The target was the AB hydrolase-1 domain-containing protein from Adineta steineri.

Target sequence: MPVVIKERNVSCIWGGTLTGILLTNDAIPTDQTNEKTIKIIGIHGWLDNLNSLLPVAKQLIDRHPNYEIYLYDRAGHGFSSHLPQGFNYSAMHNLQDLRTVIQSLRWNKEQFSIIGHSYGAMLGTVVCTFRIYFRCVYSGLFCI

Starting antibody Fv, numbered sequentially along each chain: VH: EVQLVESGGGLVQPGGSLRLSCAASGFTFSDYIMSWVRQAPGKGLEWVATISAGGGNTYYLDSVKGRFTISRDSSKNTLYLQMNSLRAEDTAVYYCAPGFYVTGHYWGQGTLVTVSS VL: DIQMTQSPSSLSASVGDRVTITCKASQNILSLLAWYQQKPGKAPKTLIYLADTLQTGVPSRFSGSGSGTDFTLTISSLQPEDFATYFCLQNYGQSSTFGQGTKVEIK

A model of the two together, with the target as the first chain:
């Protein structure tokens, strides 16, 4: 089953850009499937980047062709912008960026799940508790 | 259809400058990390530089750092490489390539840069 | 910097042979390795990404394996169009590194 990966960035209100990738399955055209697309956001851990979740995301897409997975670099990591001078890299800022990601993907009114490693798993727990918790399937994932 | 057309190559003396361009179409240029890769005649592939989708982050091969500048103009769907203080070892075919986390399936045909007295 | 050591540098083989090419990374790169084929005068072509995933349109005789530091490209039955130079590429972190290449020549 061929995994298709497309790069997709997210513009943030603080002036920066978050770099990310969207993984889908190219084997079945969407107009020929009756399966609902399952939306997943992957959040990497401390001092890491989206590559740490890429092997797991590929395995999920290979087993579940109806999955659509977005992985991104948190601010100050990978290819994402650094915060402006005078801003702090806090859990609250990371949560604000995650909300921007959800809204940019137009997933804010859809059921979605979060997978994460370490710090990324904690952020996922807060999002599910805070906004769309009753349909958010969350799991802590220790990958690599 | 994805198309990548490199241009701006040519013959230049050591110490000279060139600006390479890569015109891109068939994909959402502003979403992609972009890279330059070079290949000296008869030699292997060598990554040269990468620029983030937003343009704010750049990374360079150590031997070109300080001499080459990667940039992009999303309004023109164009990637650039400004090459200054050129040396004989910079002689190569230069390719542009979209993508970094998954190096793209698409490469341009390349543009030849020759640095020779 | 992550160094990629590719072996062999060249090999001679006949049509129908099984060919194995290896890459070793100087540090753990998970499965973030791609394989490329290049014919003279042509741009490189992606064969395999994420260590073992075959790019669309690539023949099934090509396969990739490995994770961590040791990676292998295998051509199960070499065809005339497979005589080319092969490169591995790591894309872990913010920079990429190619192996030095393996030239596959007709015996």
């Amino acid at each position: 089953m061929p995994v298709v990966i497309k790069e997709r960035n997210v513009s943030c209100i603080w002036g920066g850009t978050l770099t990310g990738i969207l993984l889908t399955n190219d084997a079945i055209p969407t107009d020929q499937t009756n399966e609902k697309t399952i939306k997943i956001i992957g959040i990497h851990g401390w001092l890491d980047n989206l590559n740490s979740l890429l092997p797991v995301a590929k395995q999920l897409i290979d087993r579940h062709p109806n999955y659509e997975i977005y992985l991104y670099d948190r601010a100050g990591h990978g290819f994402s912008s650094h915060l402006p001078q005078g801003f702090n890299y806090s859990a609250m800022h990371n949560l604000q960026d995650l909300r921007t990601v959800i809204q940019s993907l137009r997933w804010n009114k859809e059921q979605f799940s979060i997978i994460g490693h370490s710090y990324g798993a904690m952020l996922g727990t807060v999002v599910c508790t805070f906004r769309i918790y009753f349909r958010c399937v969350y799991s802590g994932l220790f990958c690599i | 259809e994805v198309q990548l057309v490199e241009s701006g190559g040519g013959l230049v003396q050591p110490g000279g400058s060139l600006r390479l361009s890569c015109a891109a179409s068939g994909f959402t240029f502003s979403d992609y990390i972009m890279s330059w890769v070079r290949q000296a005649p008869g030699k292997g592939l060598e990554w040269v530089a990468t620029i983030s989708a937003g343009g704010g982050n750049t990374y360079y091969l150590d031997s070109v750092k300080g001499r080459f500048t990667i940039s992009r103009d999303s309004s023109k769907n164009t990637l650039y490489l400004q090459m200054n203080s050129l040396r004989a070892e910079d002689t190569a075919v230069y390719y542009c390539a979209p993508g970094f986390y998954v190096t793209g399936h698409y490469w341009g045909q390349g543009t030849l840069v020759t640095v020779s007295s | 910097d992550i160094q990629m050591t590719q072996s062999p540098s060249s090999l001679s083989a006949s049509v129908g042979d099984r060919v194995t090419i290896t890459c070793k990374a100087s540090q753990n790169i998970l499965s973030l390795l791609a394989w490329y084929q290049q014919k003279p005068g042509k741009a490189p072509k992606t064969l395999i990404y994420l260590a073992d995933t075959l790019q669309t349109g690539v023949p099934s005789r090509f396969s990739g394996s490995g994770s961590g530091t040791d990676f292998t490209l295998t051509i199960s039955s070499l065809q005339p169009e497979d005589f080319a130079t092969y490169f591995c590429l790591q894309n872990y972190g913010q920079s990429s590194t190619f192996g030095q290449g393996t030239k596959v020549e007709i015996k």

All structures and binding outcomes here were computational predictions, and none was measured.

The first mutant, VH S52->I/VL Q94->S, lowered predicted affinity sharply relative to the starting design, which remained the incumbent. VH S52 in CDR-H2 and VL Q94 in CDR-L3 had both rested against F79 in a target loop, with Q94 also reaching target G78. The mutant could not be placed reliably on the target. A branched isoleucine may have crowded F79, or the shorter serine may have left it less covered.

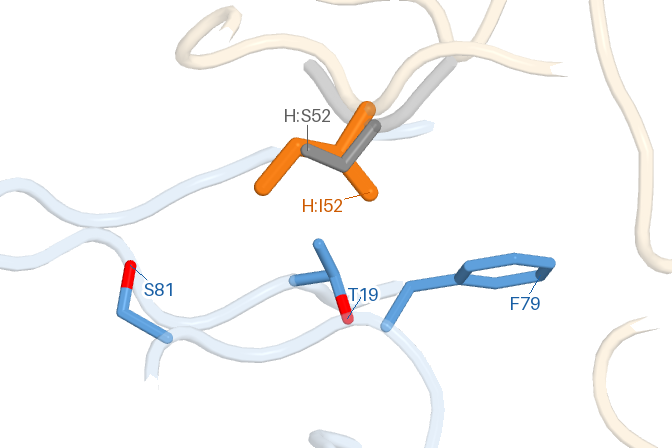
VH S52->I near target T19, F79 and S81, with the old side chain gray, the new one orange and target residues blue. In every panel, a dashed line is a polar contact in that particular model; the text follows the consensus of the predictions, so the two can differ.

Judged against the incumbent, VH I33->T/VH F100->P conferred essentially no change in predicted binding and was not kept. In CDR-H1, T33 retained isoleucine's backbone hydrogen bond to target E7 and added another bond to it, but gave up the packing against target E7, T19 and F79. In CDR-H3, P100 still met F79 but lost the backbone bond to E7, consistent with proline's lack of an amide hydrogen. Elsewhere, VL L30 reached target S52, and VL Y92 gained hydrogen bonds to target D48 and N49. Gains and losses may have cancelled.

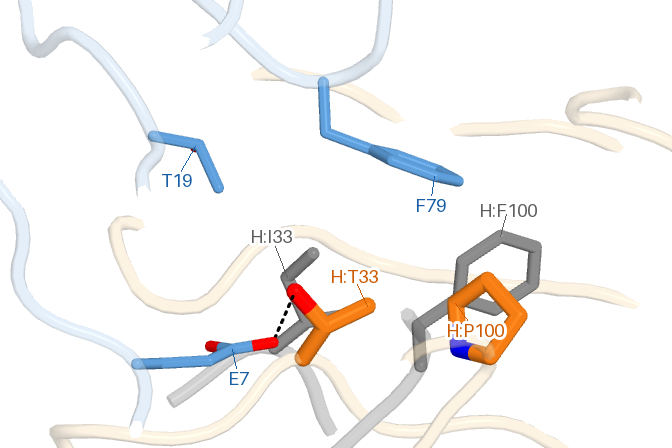
VH I33->T/VH F100->P with target E7, T19 and F79.

Adding VH I33->V/VL Y92->G was expected to make binding much weaker, and the mutant was dropped. No dependable complex emerged. Valine shortened a side chain that lay against target E7, T19 and F79, while glycine removed a CDR-L3 ring that only grazed target N51. Since the similarly sized threonine had been tolerated at VH 33, size alone was an unconvincing explanation. Valine's inability to hydrogen bond through its side chain, or a loosening of CDR-L3 by glycine, could have mattered.

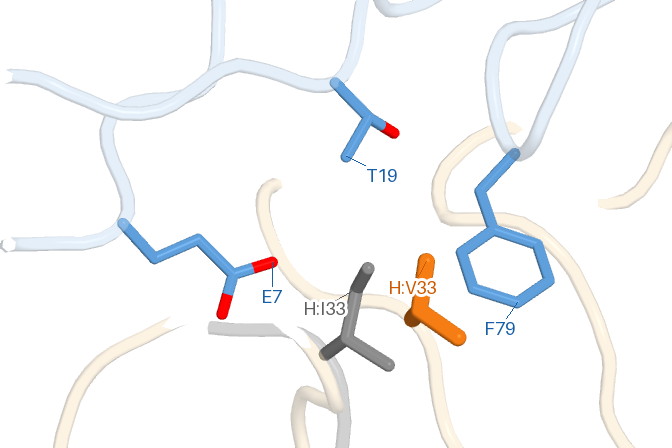
VH I33->V with target E7, T19 and F79.

Once VH S30->D/VH G99->A was made, the binder was predicted to grip the target far more loosely than the incumbent did, and the pair was discarded. S30 in CDR-H1 had made a backbone hydrogen bond to target N9, and G99 in CDR-H3 had only brushed target E7. Those contacts did not explain why the binding mode became uncertain. Possibly the added negative charge near VH D31 was unfavorable, or CDR-H3 needed a backbone shape that only glycine adopts easily.

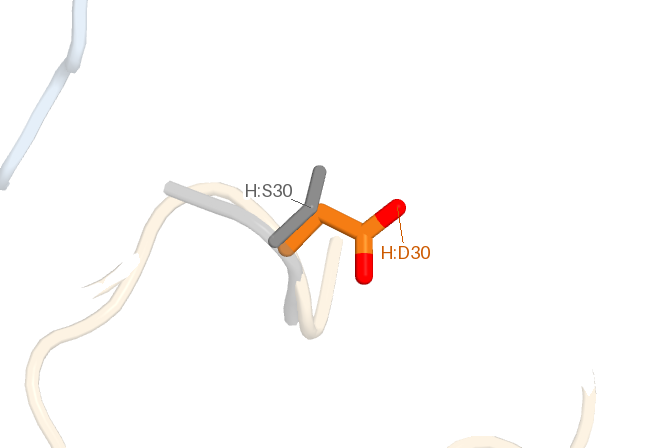
VH S30->D laid onto the incumbent's pose, with no target residue close enough to be drawn.

The effect of VH Y101->N/VL Y49->L was a large fall in predicted affinity, so the incumbent stood. Y101 in CDR-H3 had nestled among target T19, I21, L50, N51, D73 and F79 and hydrogen bonded to D73. Framework residue VL Y49 had bonded to the backbone of target V3. Asparagine offered much less reach and surface than tyrosine, and leucine had no hydroxyl. Either loss might explain why no convincing arrangement was found.

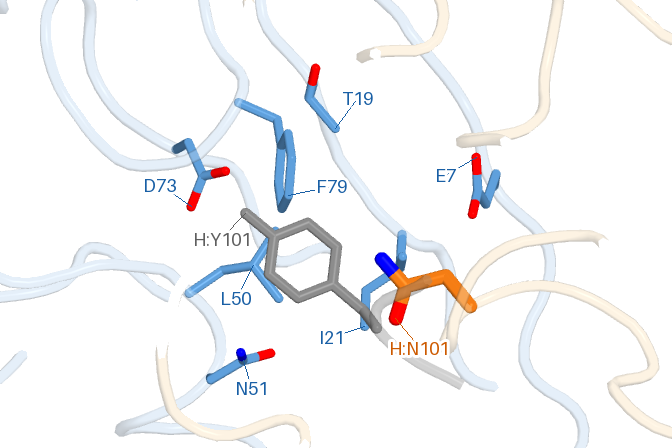
VH Y101->N with target E7, T19, I21, L50, N51, D73 and F79.

Compared with the incumbent, VL L50->M conferred diminished binding in the prediction and was set aside. This CDR-L2 position lay against L54 and K58 on a target helix with either side chain, and the mutant even gained a backbone hydrogen bond from VL Y92 to target N51. The contacts therefore did not account for the decline. Compact, branched leucine may simply have fitted the helix better than flexible methionine.

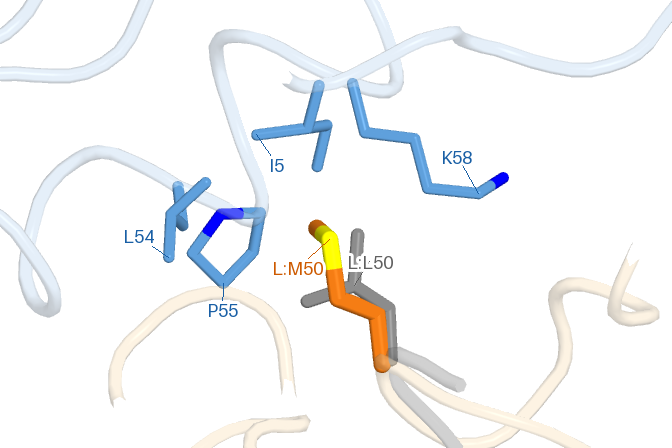
VL L50->M with target I5, L54, P55 and K58.

Introducing VH I33->A/VL L30->G was predicted to weaken binding greatly, and neither replacement was retained. Alanine removed most of the side chain that had met target E7, T19 and F79, and glycine removed the CDR-L1 leucine that had touched target I144. The modelled complex was unreliable. Stripping nonpolar surface from both chains at once was a plausible cause, though the share of each was unknown.

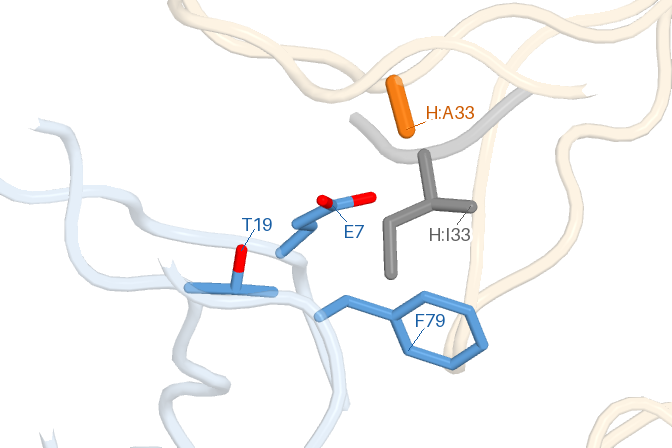
VH I33->A with target E7, T19 and F79.

With VH Y59->G/VH Y101->N in place, the binder was expected to hold the target far more loosely, leaving the incumbent unchanged. Y59 in CDR-H2 had hydrogen bonded to the backbone of target G78 and leaned on target F79, which Y101 also contacted while bonding to target D73. The mutant had no well-defined position on the target, perhaps because F79 had lost aromatic neighbors from both loops together.

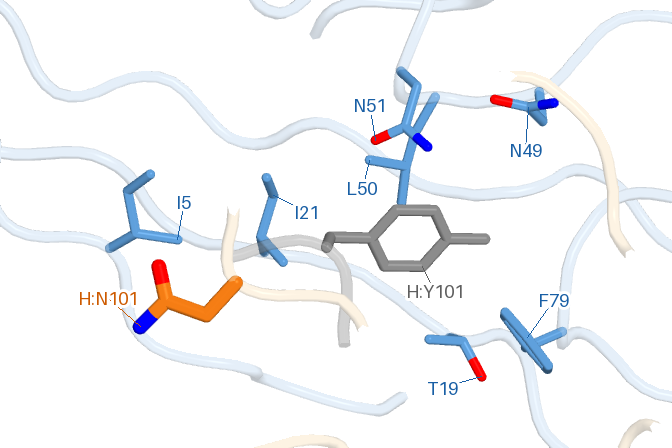
VH Y101->N with target I5, T19, I21, N49, L50, N51 and F79.

VL Y92->R raised predicted affinity, and this mutant became the incumbent. Where tyrosine had only skimmed target N51, arginine formed a salt bridge with D48 in a target loop and a backbone hydrogen bond to target N49. Other contacts appeared as well: VH Y101 reached target N49, VL L30 reached target S52, and VL L32 reached target P55. As the only replacement, R92 could be credited with the gain. Its long, positive side chain probably suited the acidic loop and helped seat VL against the adjoining helix.

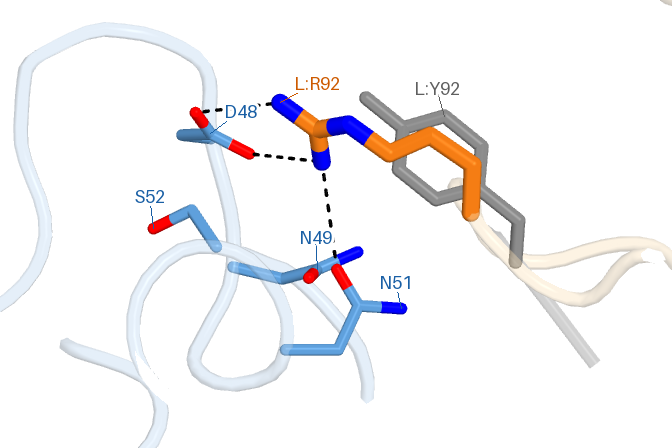
VL Y92->R with target D48, N49, N51 and S52.

Set against the new incumbent, VH Y101->S/VL R92->Q conferred greatly diminished predicted binding and was rejected. Serine was too short to be likely to replace tyrosine's contacts with target N49, L50, N51, D73 and F79. Neutral glutamine could not preserve the salt bridge to target D48. With both interactions presumably compromised, no trustworthy complex was obtained.

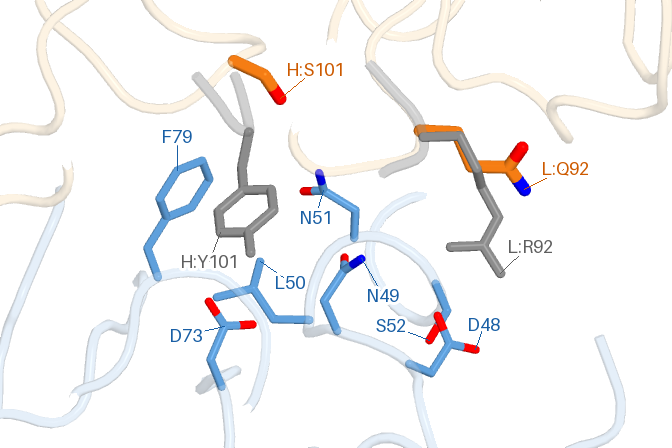
VH Y101->S/VL R92->Q with target D48, N49, L50, N51, S52, D73 and F79.

Adding VH G99->K/VH Y101->V was likewise expected to make binding much weaker, and the incumbent stayed. Lysine put a positive charge where glycine had been in faint contact with target E7, but the binding mode was too uncertain to show any salt bridge. Valine kept some hydrophobic character at VH 101 without the ring or the hydroxyl that could reach target D73. That loss, strain in CDR-H3 from replacing glycine, or both could have been responsible.

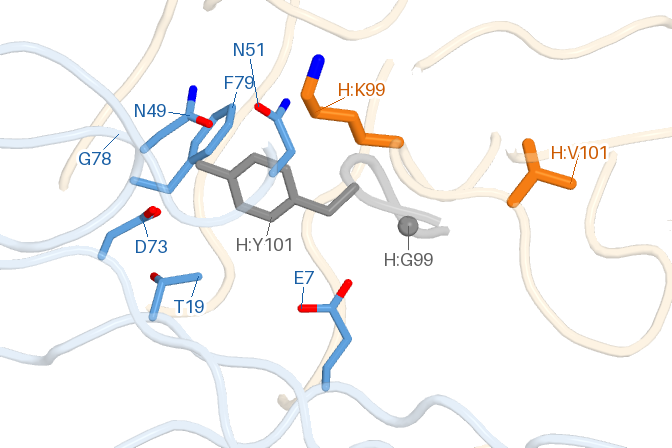
VH G99->K/VH Y101->V laid onto the incumbent's pose, with target E7, T19, N49, N51, D73, G78 and F79.

Once VH Y32->R/VH A53->G was made, the binder was predicted to grip the target more tightly, and both replacements were carried forward. In CDR-H1, Y32 had lain against E7 on a target strand; arginine kept that packing and added a salt bridge. Position 53 in CDR-H2 made only marginal contact with target N9 as either alanine or glycine, and VL Q94 lost its contact with target F79. The new charge pair was the likelier source of the gain, although it was not tested alone.

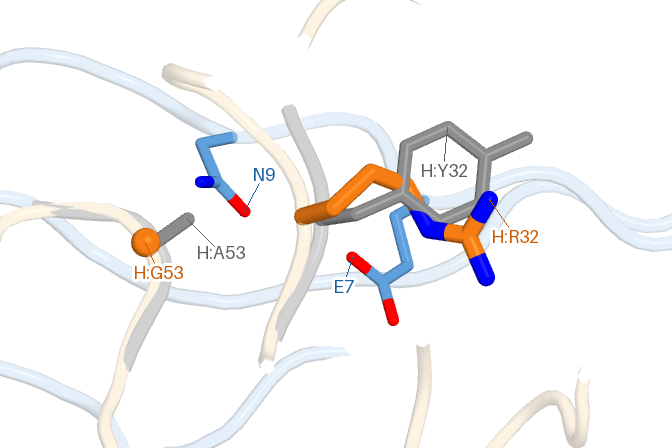
VH Y32->R/VH A53->G with target E7 and N9.

On its own, VH Y101->Q lowered predicted affinity and was not adopted. Glutamine lost the hydrogen bond to target D73 and merely brushed target I5, N51, L54 and F79. VH F100 also lost touch with F79. New contacts from VH N57 to the F79 backbone, VH V102 to target E7 and VH T103 to target I5 did not make up the difference. This mutant isolated the value of Y101 and suggested why asparagine, serine and valine might also be poor substitutes: none combined a broad ring with a polar tip.

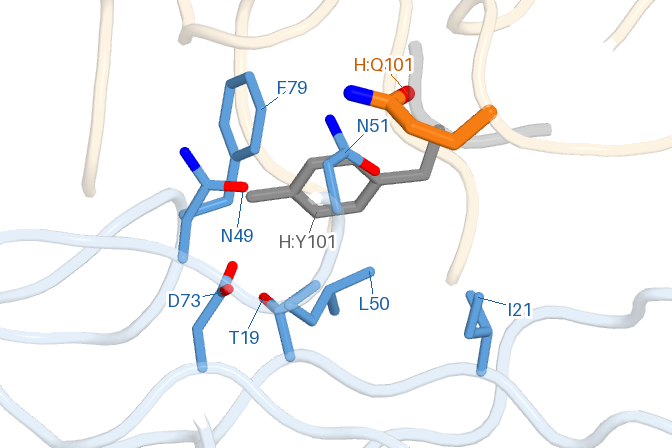
VH Y101->Q with target T19, I21, N49, L50, N51, D73 and F79.

Judged against the incumbent, VH N57->V/VL G93->R conferred improved predicted binding and took its place. In CDR-H2, valine kept asparagine's contact with target F79 but gave up a hydrogen bond to the backbone of target S80. In CDR-L3, G93 had hardly reached target N49, whereas arginine made a salt bridge with target D48. Neighboring VL R92 also recovered its backbone bond to N49. More positive charge beside D48 and a nonpolar neighbor for F79 both made chemical sense, but their contributions could not be separated.

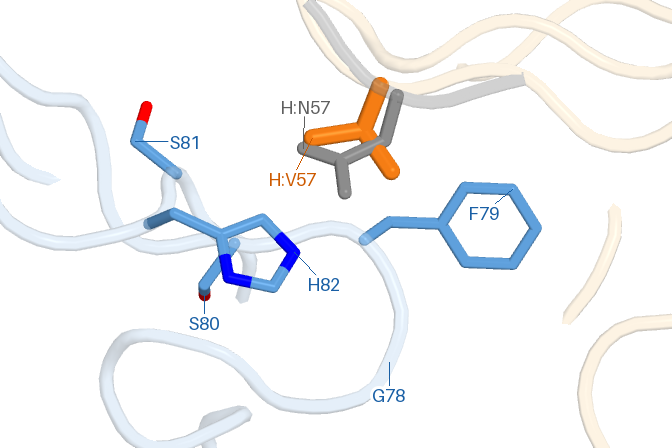
VH N57->V with target G78, F79, S80, S81 and H82.

Adding VH D31->N/VH I33->F was expected to make binding weaker, so the incumbent was kept. D31 had made a backbone hydrogen bond to target N9, while N31 only grazed target E7 and N9. F33 preserved isoleucine's backbone bond to E7 and its packing against E7 and target F79, and it also reached target T19. The larger ring may have shifted CDR-H1 away from N9, or the change at 31 may itself have cost that bond.

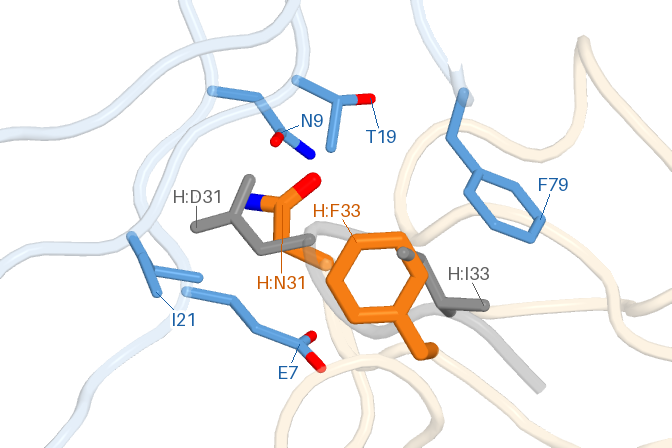
VH D31->N/VH I33->F with target E7, N9, T19, I21 and F79.

The best design overall carried VH Y32->R/VH A53->G/VH N57->V/VL Y92->R/VL G93->R. Its interface was modelled with confidence, and it was predicted to bind far better than the starting design.

Final sequence: VH: EVQLVESGGGLVQPGGSLRLSCAASGFTFSDRIMSWVRQAPGKGLEWVATISGGGGVTYYLDSVKGRFTISRDSSKNTLYLQMNSLRAEDTAVYYCAPGFYVTGHYWGQGTLVTVSS VL: DIQMTQSPSSLSASVGDRVTITCKASQNILSLLAWYQQKPGKAPKTLIYLADTLQTGVPSRFSGSGSGTDFTLTISSLQPEDFATYFCLQNRRQSSTFGQGTKVEIK

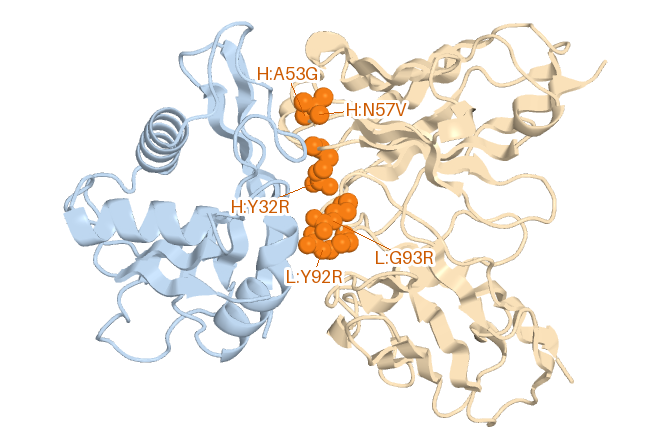
The whole final complex, with the target pale blue, the binder pale orange and side chains that differ from the start as orange spheres.

For this target, the predictions favored long, positive side chains facing its acidic residues: arginine at VL 92 and 93 for target D48, and at VH 32 for target E7. The evidence was cleanest for VL R92. They favored tyrosine at VH 101, with its ring among target N49, L50, N51 and F79 and its hydroxyl available to target D73. Target F79 was further enclosed by VH I33, T50, S52, V57, Y59 and F100, a mix of nonpolar and small polar side chains. Backbone hydrogen bonds from VH 31 to 33 held the target strand at E7 and N9, while VL L32 and L50 supplied leucines for the helix around target L54.

The predictions most directly disfavored giving up the tyrosine at VH 101 or putting methionine at VL 50. With less certainty, because the replacements came in pairs, they also argued against replacing VH G99, enlarging VH S52, putting alanine, valine or phenylalanine at VH 33, and cutting VH Y59, VL L30 or VL 92 back to glycine.